How does a small protein grip a surface that asks for both hydrogen bonds and oily contact? This site on an alkyl hydroperoxide reductase protein from Nitrososphaerota has a β-strand whose polar backbone runs between hydrophobic side chains, with charged helices and loops nearby. All structures and outcomes here are computed predictions, and none comes from an experiment.

The target sequence: MSAVIGEKVPNFGVSEWVQGAPTNFDQEKDHIVLVEVFQVNCPGCFMHALPEAIEIYNKYKDEGVRVIGIATAFEDFDKNTLDNLKMLAETGEVVGETKSAFQMSGQLQEGNKLPYKIPFPLAIKEF

The starting minibinder, 63 residues long: MSRRPPPTLLYELDGGRLVRVFNRDEEPTARFVRSLPADVDEPEEDPDIEAAVRRLIRRQRAR

Structure prediction before any mutation:
Amino acid sequence: MSAVIGEKVPNFGVSEWVQGAPTNFDQEKDHIVLVEVFQVNCPGCFMHALPEAIEIYNKYKDEGVRVIGIATAFEDFDKNTLDNLKMLAETGEVVGETKSAFQMSGQLQEGNKLPYKIPFPLAIKEF
Amino acid sequence: MSRRPPPTLLYELDGGRLVRVFNRDEEPTARFVRSLPADVDEPEEDPDIEAAVRRLIRRQRAR
Repeated sequence: MSAVIGEKVPNFGVSEWVQGAPTNFDQEKDHIVLVEVFQVNCPGCFMHALPEAIEIYNKYKDEGVRVIGIATAFEDFDKNTLDNLKMLAETGEVVGETKSAFQMSGQLQEGNKLPYKIPFPLAIKEF
Repeated sequence: MSRRPPPTLLYELDGGRLVRVFNRDEEPTARFVRSLPADVDEPEEDPDIEAAVRRLIRRQRAR
């Protein structure tokens, strides 16, 4: 037998939660879970993906759906950092190309802030 | 609700876990998905996330 049914399920592979209560697949076992993987320095993530995930969160949270965001880094390692994720979660401030995109579109708020709040838990991927 | 997002991948795990990866690419993305705790089917490319969520809700209620 290769798998043991009911045995522990590996975690999300995150090193730190910056917003919301820490969780894992075991704690969410009875829920539909949407995990949104993004990078802090990623215009498309903030202009398209996260807004979509927020709509899902707001519309379906009372139907047993949970949403979780995991920040990772594939590139731009000087910007895709824990510190920048914490700044986003704590103040709404965005950096780099994400900031530039909202600035160019006229949507950047005072203090270089995102024009919306992310209402679901956020963590950073362990590397 | 964007109608023109960058390419994304949606993985379904264990009949109730959806993982969306924005900007489909490279080994780091594949490594993350391979680290997940379940058998992973071929992902949906450029998926309708809300439709996928509603499908899972209907499946859950059918029990």

The binder's second strand pairs with the target's backbone from Val33 to Val37. Its first helix reaches target Phe74 and Lys125, and its second lies against target Ile32, Ile56 and Tyr60. Each round tests swaps on the best design so far, called the baseline.

What happens when L36K puts a charge in a binder loop?

Result: Predicted affinity is about the same, and the swap is not kept. Neither leucine nor lysine holds a steady contact with the target, which probably explains the tolerance.

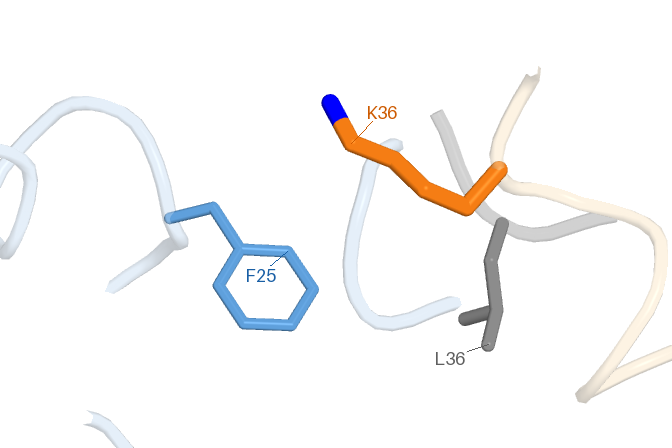
L36K is shown with target Phe25, with the old side chain gray, the new one orange and the target blue. Each close-up shows one of several predicted models, with close polar atoms joined by dashes; a bond that most other predictions lack is treated as absent in the text.

How does the binder respond to D14P, in another loop?

Result: The swap is expected to enhance affinity and enters the baseline. Contacts do not explain this, since neither residue steadily touches the target in this comparison. Proline restricts the backbone, so it may help set the loop leading into the pairing strand.

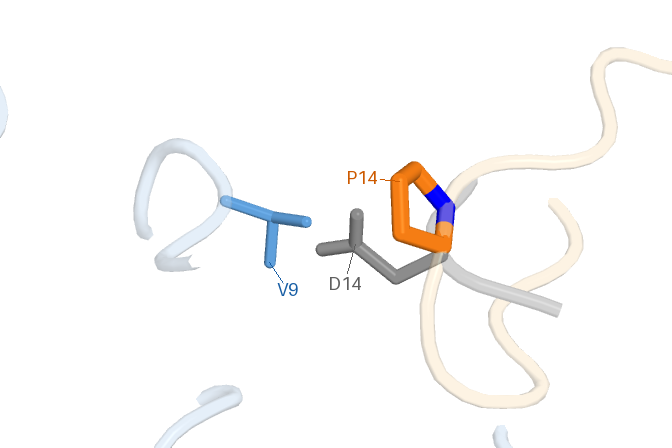
D14P is shown with target Val9.

What follows from R17D/E50R/Q60I, which includes two charge reversals?

Result: A large loss of affinity is predicted, and the baseline stands. Binder Arg17 had hydrogen-bonded to the backbone of target Phe25, and binder Gln60 to that of target Asp30. Binder Glu50 had formed a salt bridge with target Lys59 and a hydrogen bond with Tyr60. The variant cannot be placed reliably on the target. Arginine facing Lys59 could be repelled, but no single swap can be blamed.

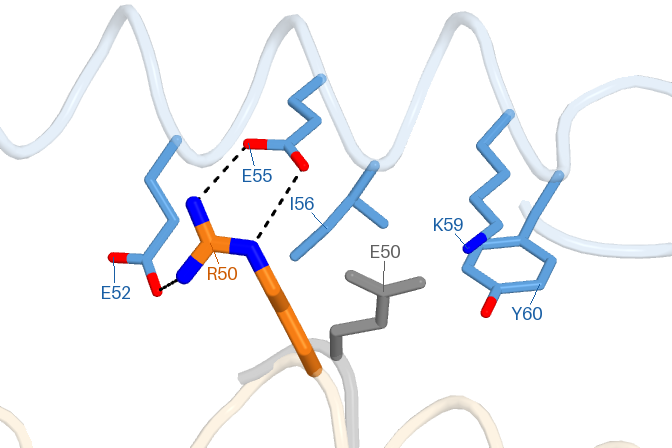
E50R is shown with target Glu52, Glu55, Ile56, Lys59 and Tyr60.

What does R20S do in the pairing strand?

Result: It is expected to reduce affinity sharply and is dropped. Besides pairing with the target's backbone, binder Arg20 forms salt bridges with target Glu36 and Glu52 and a hydrogen bond to the backbone of Ala49. With serine, no dependable binding arrangement emerges, perhaps because it is too short to reach this acidic patch.

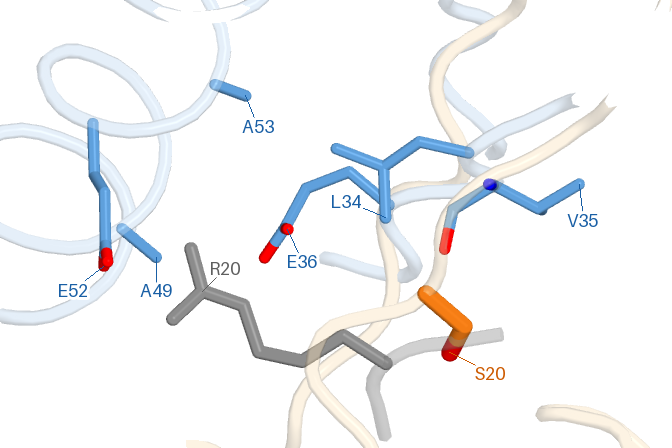
R20S is overlaid on the earlier design's pose, with target Glu36, Ala49 and Glu52 among the residues drawn.

How does F22W/L56Y/R61K fare?

Result: Modelled affinity falls, so the baseline stays. Binder Phe22 lies against target Phe38, Cys42, Cys45 and Phe74. Tryptophan keeps the cysteines and adds a backbone hydrogen bond to target Val37, but trades the phenylalanines for Gly44, His48 and Ala49. Binder Tyr56 still meets target Ile32, and binder Lys61 still pairs with target Glu63. The lost aromatic contacts are a possible cause, though not an isolated one.

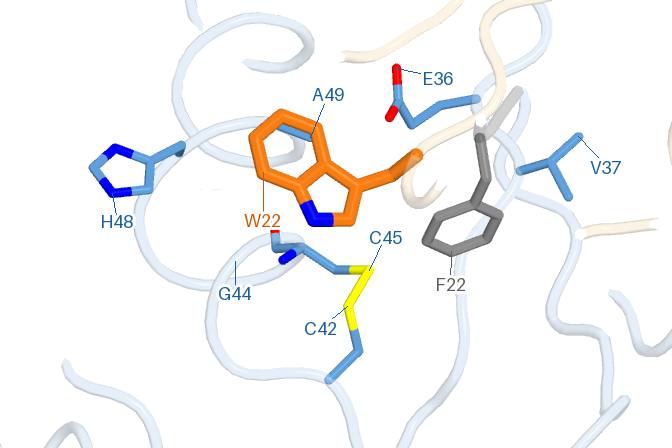
F22W is shown with target residues including Val37, Cys42, Cys45 and His48.

What comes of the hydrophobic swaps G16V/E26M/I57F?

Result: Together they are expected to reduce affinity greatly, and none is kept. Binder Val16 touches target Ile32 but lacks glycine's backbone hydrogen bond to target Val33. Binder Met26 and Phe57 retain their predecessors' partners, yet elsewhere the second helix loses contacts with target Val65, Tyr60 and Glu63. Added bulk may keep it from seating closely.

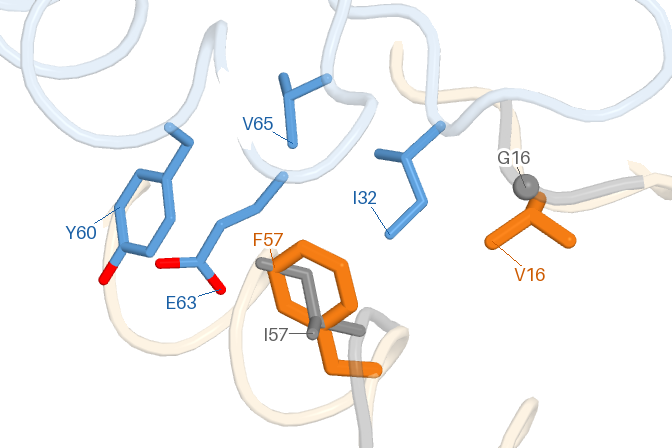
I57F and G16V are shown with target Ile32, Tyr60, Glu63 and Val65.

Does it matter if L18V/L56M exchanges leucines for other nonpolar residues?

Result: The prediction is for lower affinity, and the leucines remain. Binder Val18 preserves the backbone pairing and the contact with target Leu34, while binder Met56 still touches target Ile32. The unchanged partners leave the loss unexplained, although a shorter side chain at position 18 might fit less snugly.

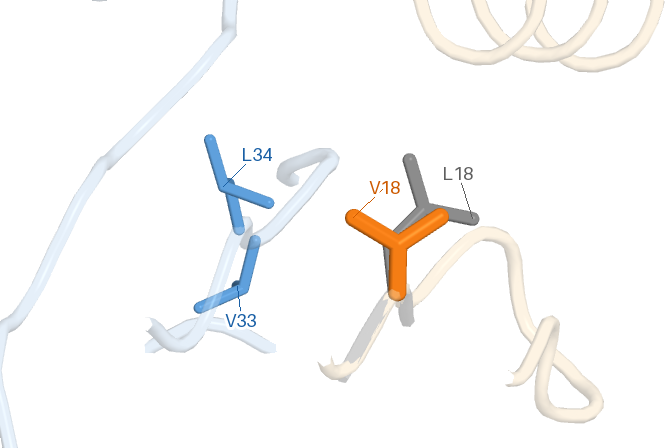
L18V is shown with target Val33 and Leu34.

What about L10W, in the binder's first strand?

Result: Expected affinity drops steeply, and the swap is discarded. Binder Leu10 only grazes target Leu34, and tryptophan makes no lasting target contact. So small a change at the interface suggests that the large ring instead disturbs the binder's own packing.

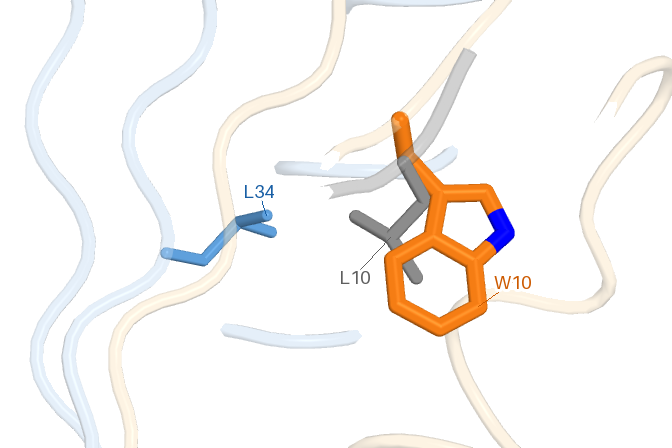
L10W is shown with target Leu34.

How does G16N/F22M affect the loops flanking the pairing strand?

Result: The pair is expected to leave affinity essentially unchanged and is not adopted. Binder Asn16 touches target Ile32 and, unlike valine, retains the hydrogen bond to Val33. Binder Met22 rests on target Gly44 and Cys45, giving up the aromatic partners. Either each swap is tolerated or one offsets the other.

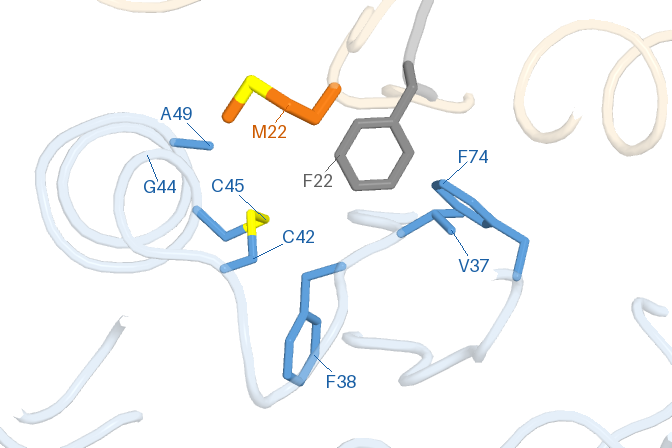
F22M is shown with target residues including Phe38, Gly44, Cys45 and Phe74.

What does S35W/R61N bring, with a swap in each helix?

Result: Computed affinity holds roughly level, and the baseline is retained. Where binder Ser35 merely brushes target Pro10, tryptophan lies against target Phe12 and Lys125. Binder Asn61 loses arginine's salt bridge with target Glu63. The gain and loss may cancel, or neither may matter much.

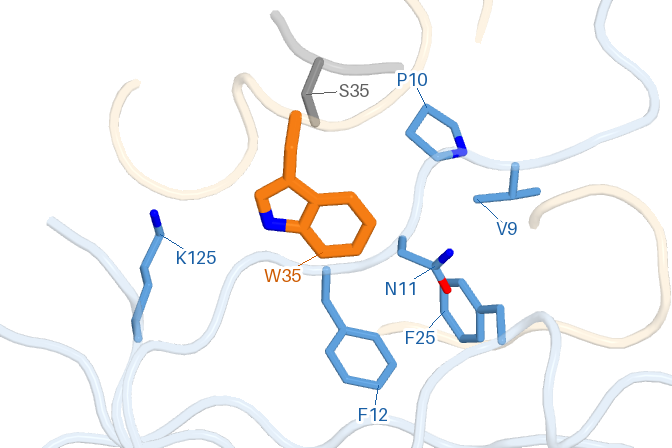
S35W is shown with target residues including Pro10, Phe12 and Lys125.

Where does L18F/E27Q take the design?

Result: It is expected to reduce affinity substantially and is set aside. Binder Phe18 keeps the backbone pairing and touches target Ile32 as well as Leu34, but binder Ile49 loses its hold on that leucine. Binder Gln27 gives up a faint contact with target Phe74. The ring may crowd the space where the binder's strand and helix meet.

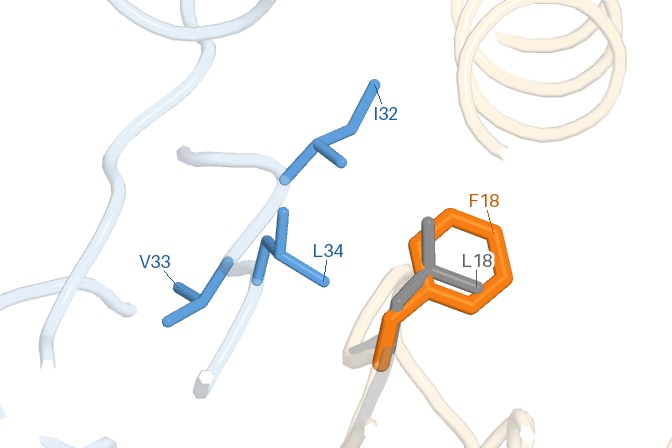
L18F is shown with target Ile32, Val33 and Leu34.

What is the effect of R31E/E42P/L56I?

Result: Predicted affinity rises, and all three swaps join the baseline. Binder Arg31 hardly reached target Phe127, whereas glutamate forms a salt bridge with target Lys125. Binder position 42 has no steady target contact before or after, and position 56 stays against target Ile32. The binder also shifts: its Pro6 gains target Gly44 and its Leu13 and Arg17 gain target Val9, while its second helix loses packing against target Val65 and Glu63. The new charge pair is a plausible contributor, but the credit belongs to the set.

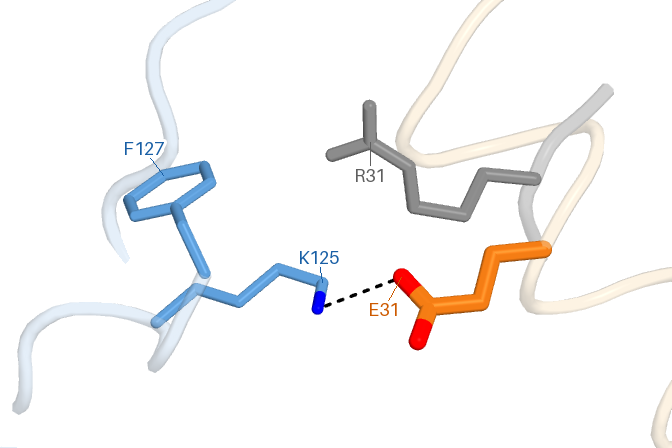
R31E is shown with target Lys125 and Phe127.

What changes when P6L/Q60L introduces two leucines?

Result: Much weaker binding is predicted, so neither is carried forward. Binder Leu6 loses proline's contact with target Gly44, while binder Leu60 touches target Ile32 just as glutamine now does. The binder moves, and its Phe22 leaves target Val37 and Phe38 for Gly44 and Ala49. A looser loop could be responsible, although the helix swap cannot be excluded.

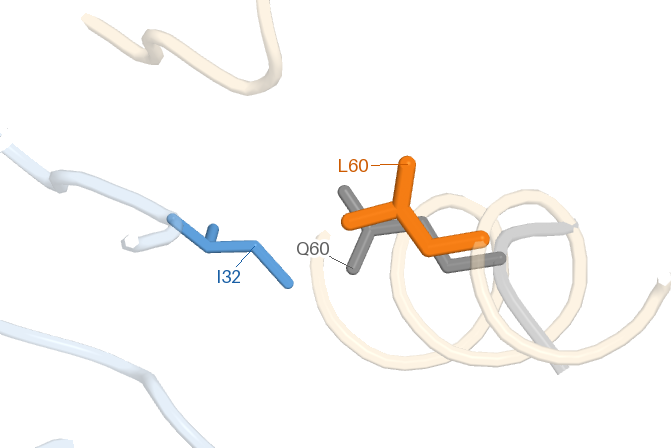
Q60L is shown with target Ile32.

How does R17L suit the start of the pairing strand?

Result: This swap is expected to reduce affinity markedly, and arginine stays. Binder Arg17 lies across target Val9, Phe25 and Val33, and leucine misses Val9. As the binder repositions, its Phe32 and Pro37 gain contacts, but its Leu13 and Pro14 also leave Val9 and its Pro6 leaves target Gly44. Arginine's long chain and polar tip seem to suit this spot despite its nonpolar neighbours.

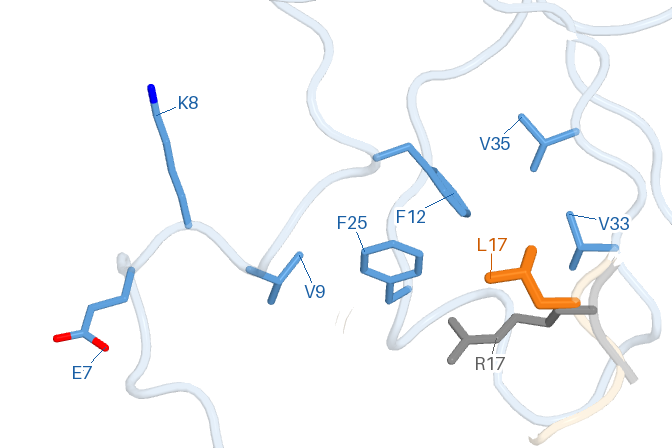
R17L is shown with target residues including Val9, Phe25 and Val33.

What happens with V19I/F22P?

Result: Affinity is predicted to decline, leaving the baseline in place. Binder Ile19 keeps target Val35 but exchanges Phe12 for Phe25. Binder Pro22 retains target Val37 and Phe74 while losing Phe38, Gln39, Cys42 and Cys45. A shift also brings binder Glu26 near target Glu75. Thinner packing and charge repulsion may both contribute.

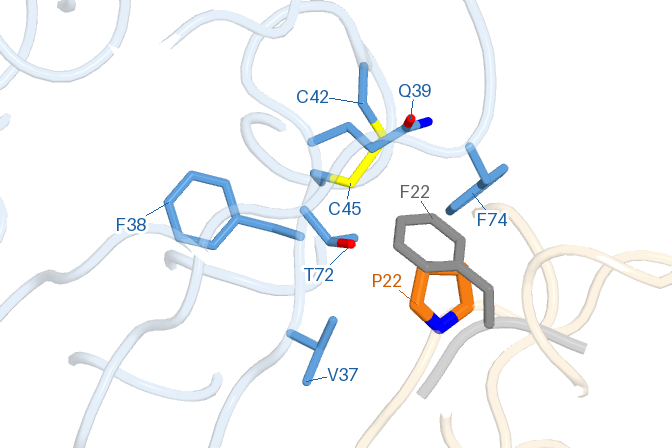
F22P is shown with target residues including Val37, Phe38, Cys42, Cys45 and Phe74.

How does R20Q/D41P compare with the baseline?

Result: The pair is expected to enhance affinity and is kept. Binder Gln20 preserves the backbone pairing with target Val35 and Val37, and replaces arginine's salt bridges with a hydrogen bond to target Glu36. Set beside the serine variant, this suggests that polar reach matters more than positive charge. Binder position 41 has no steady target contact in either form, but proline may stiffen its loop, so the source of the gain is unresolved.

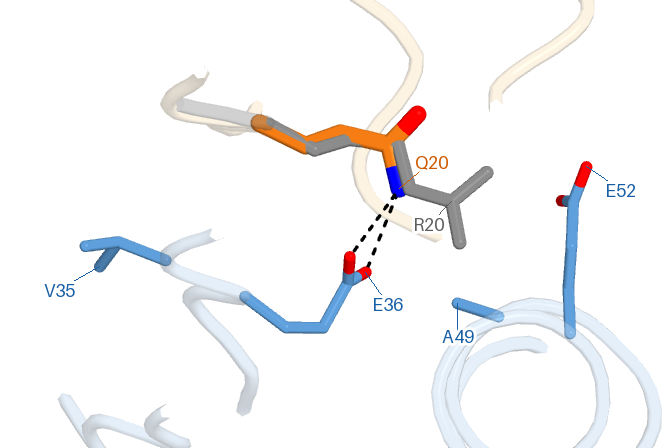
R20Q is shown with target Val35, Glu36, Ala49 and Glu52.

The best design overall carries D14P/R20Q/R31E/D41P/E42P/L56I. Its interface is modelled with confidence, and its predicted affinity is far above that of the start.

Its sequence: MSRRPPPTLLYELPGGRLVQVFNRDEEPTAEFVRSLPADVPPPEEDPDIEAAVRRIIRRQRAR

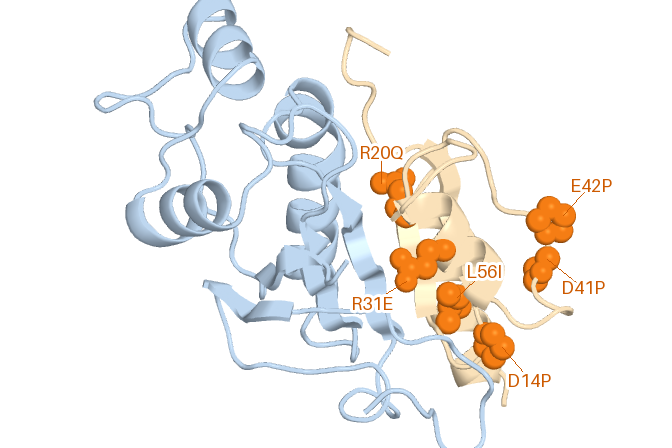
The final complex is shown with the target pale blue, the binder pale orange and the side chains that differ from the start as orange spheres.

For this target, the predictions favor a binder whose positions 16, 18 and 20 hydrogen-bond to the backbone of target Val33, Val35 and Val37. Along that stretch of the binder, they prefer arginine at 17, leucine at 18 against target Leu34, and a polar side chain at 20 long enough to reach target Glu36. Phenylalanine at binder position 22 covers the target's cysteines and nearby rings, although methionine is tolerated in one combination.

Around this core, the favored design sets binder Ile49, Val53, Ile56 and Ile57 against the hydrophobic surface that includes target Ile32, Leu34 and Tyr60. It matches binder Glu31, Glu50 and Arg61 with target Lys125, Lys59 and Glu63, respectively. It also has loop prolines at 14, 41 and 42, of which only the first is tested alone.

The predictions argue against tryptophan at binder position 10, leucine at 17 and serine at 20. Less certainly, because the swaps come in groups, they also discourage resizing binder Leu18, placing tryptophan or proline at 22, making position 60 hydrophobic, and reversing the charges at 17 and 50.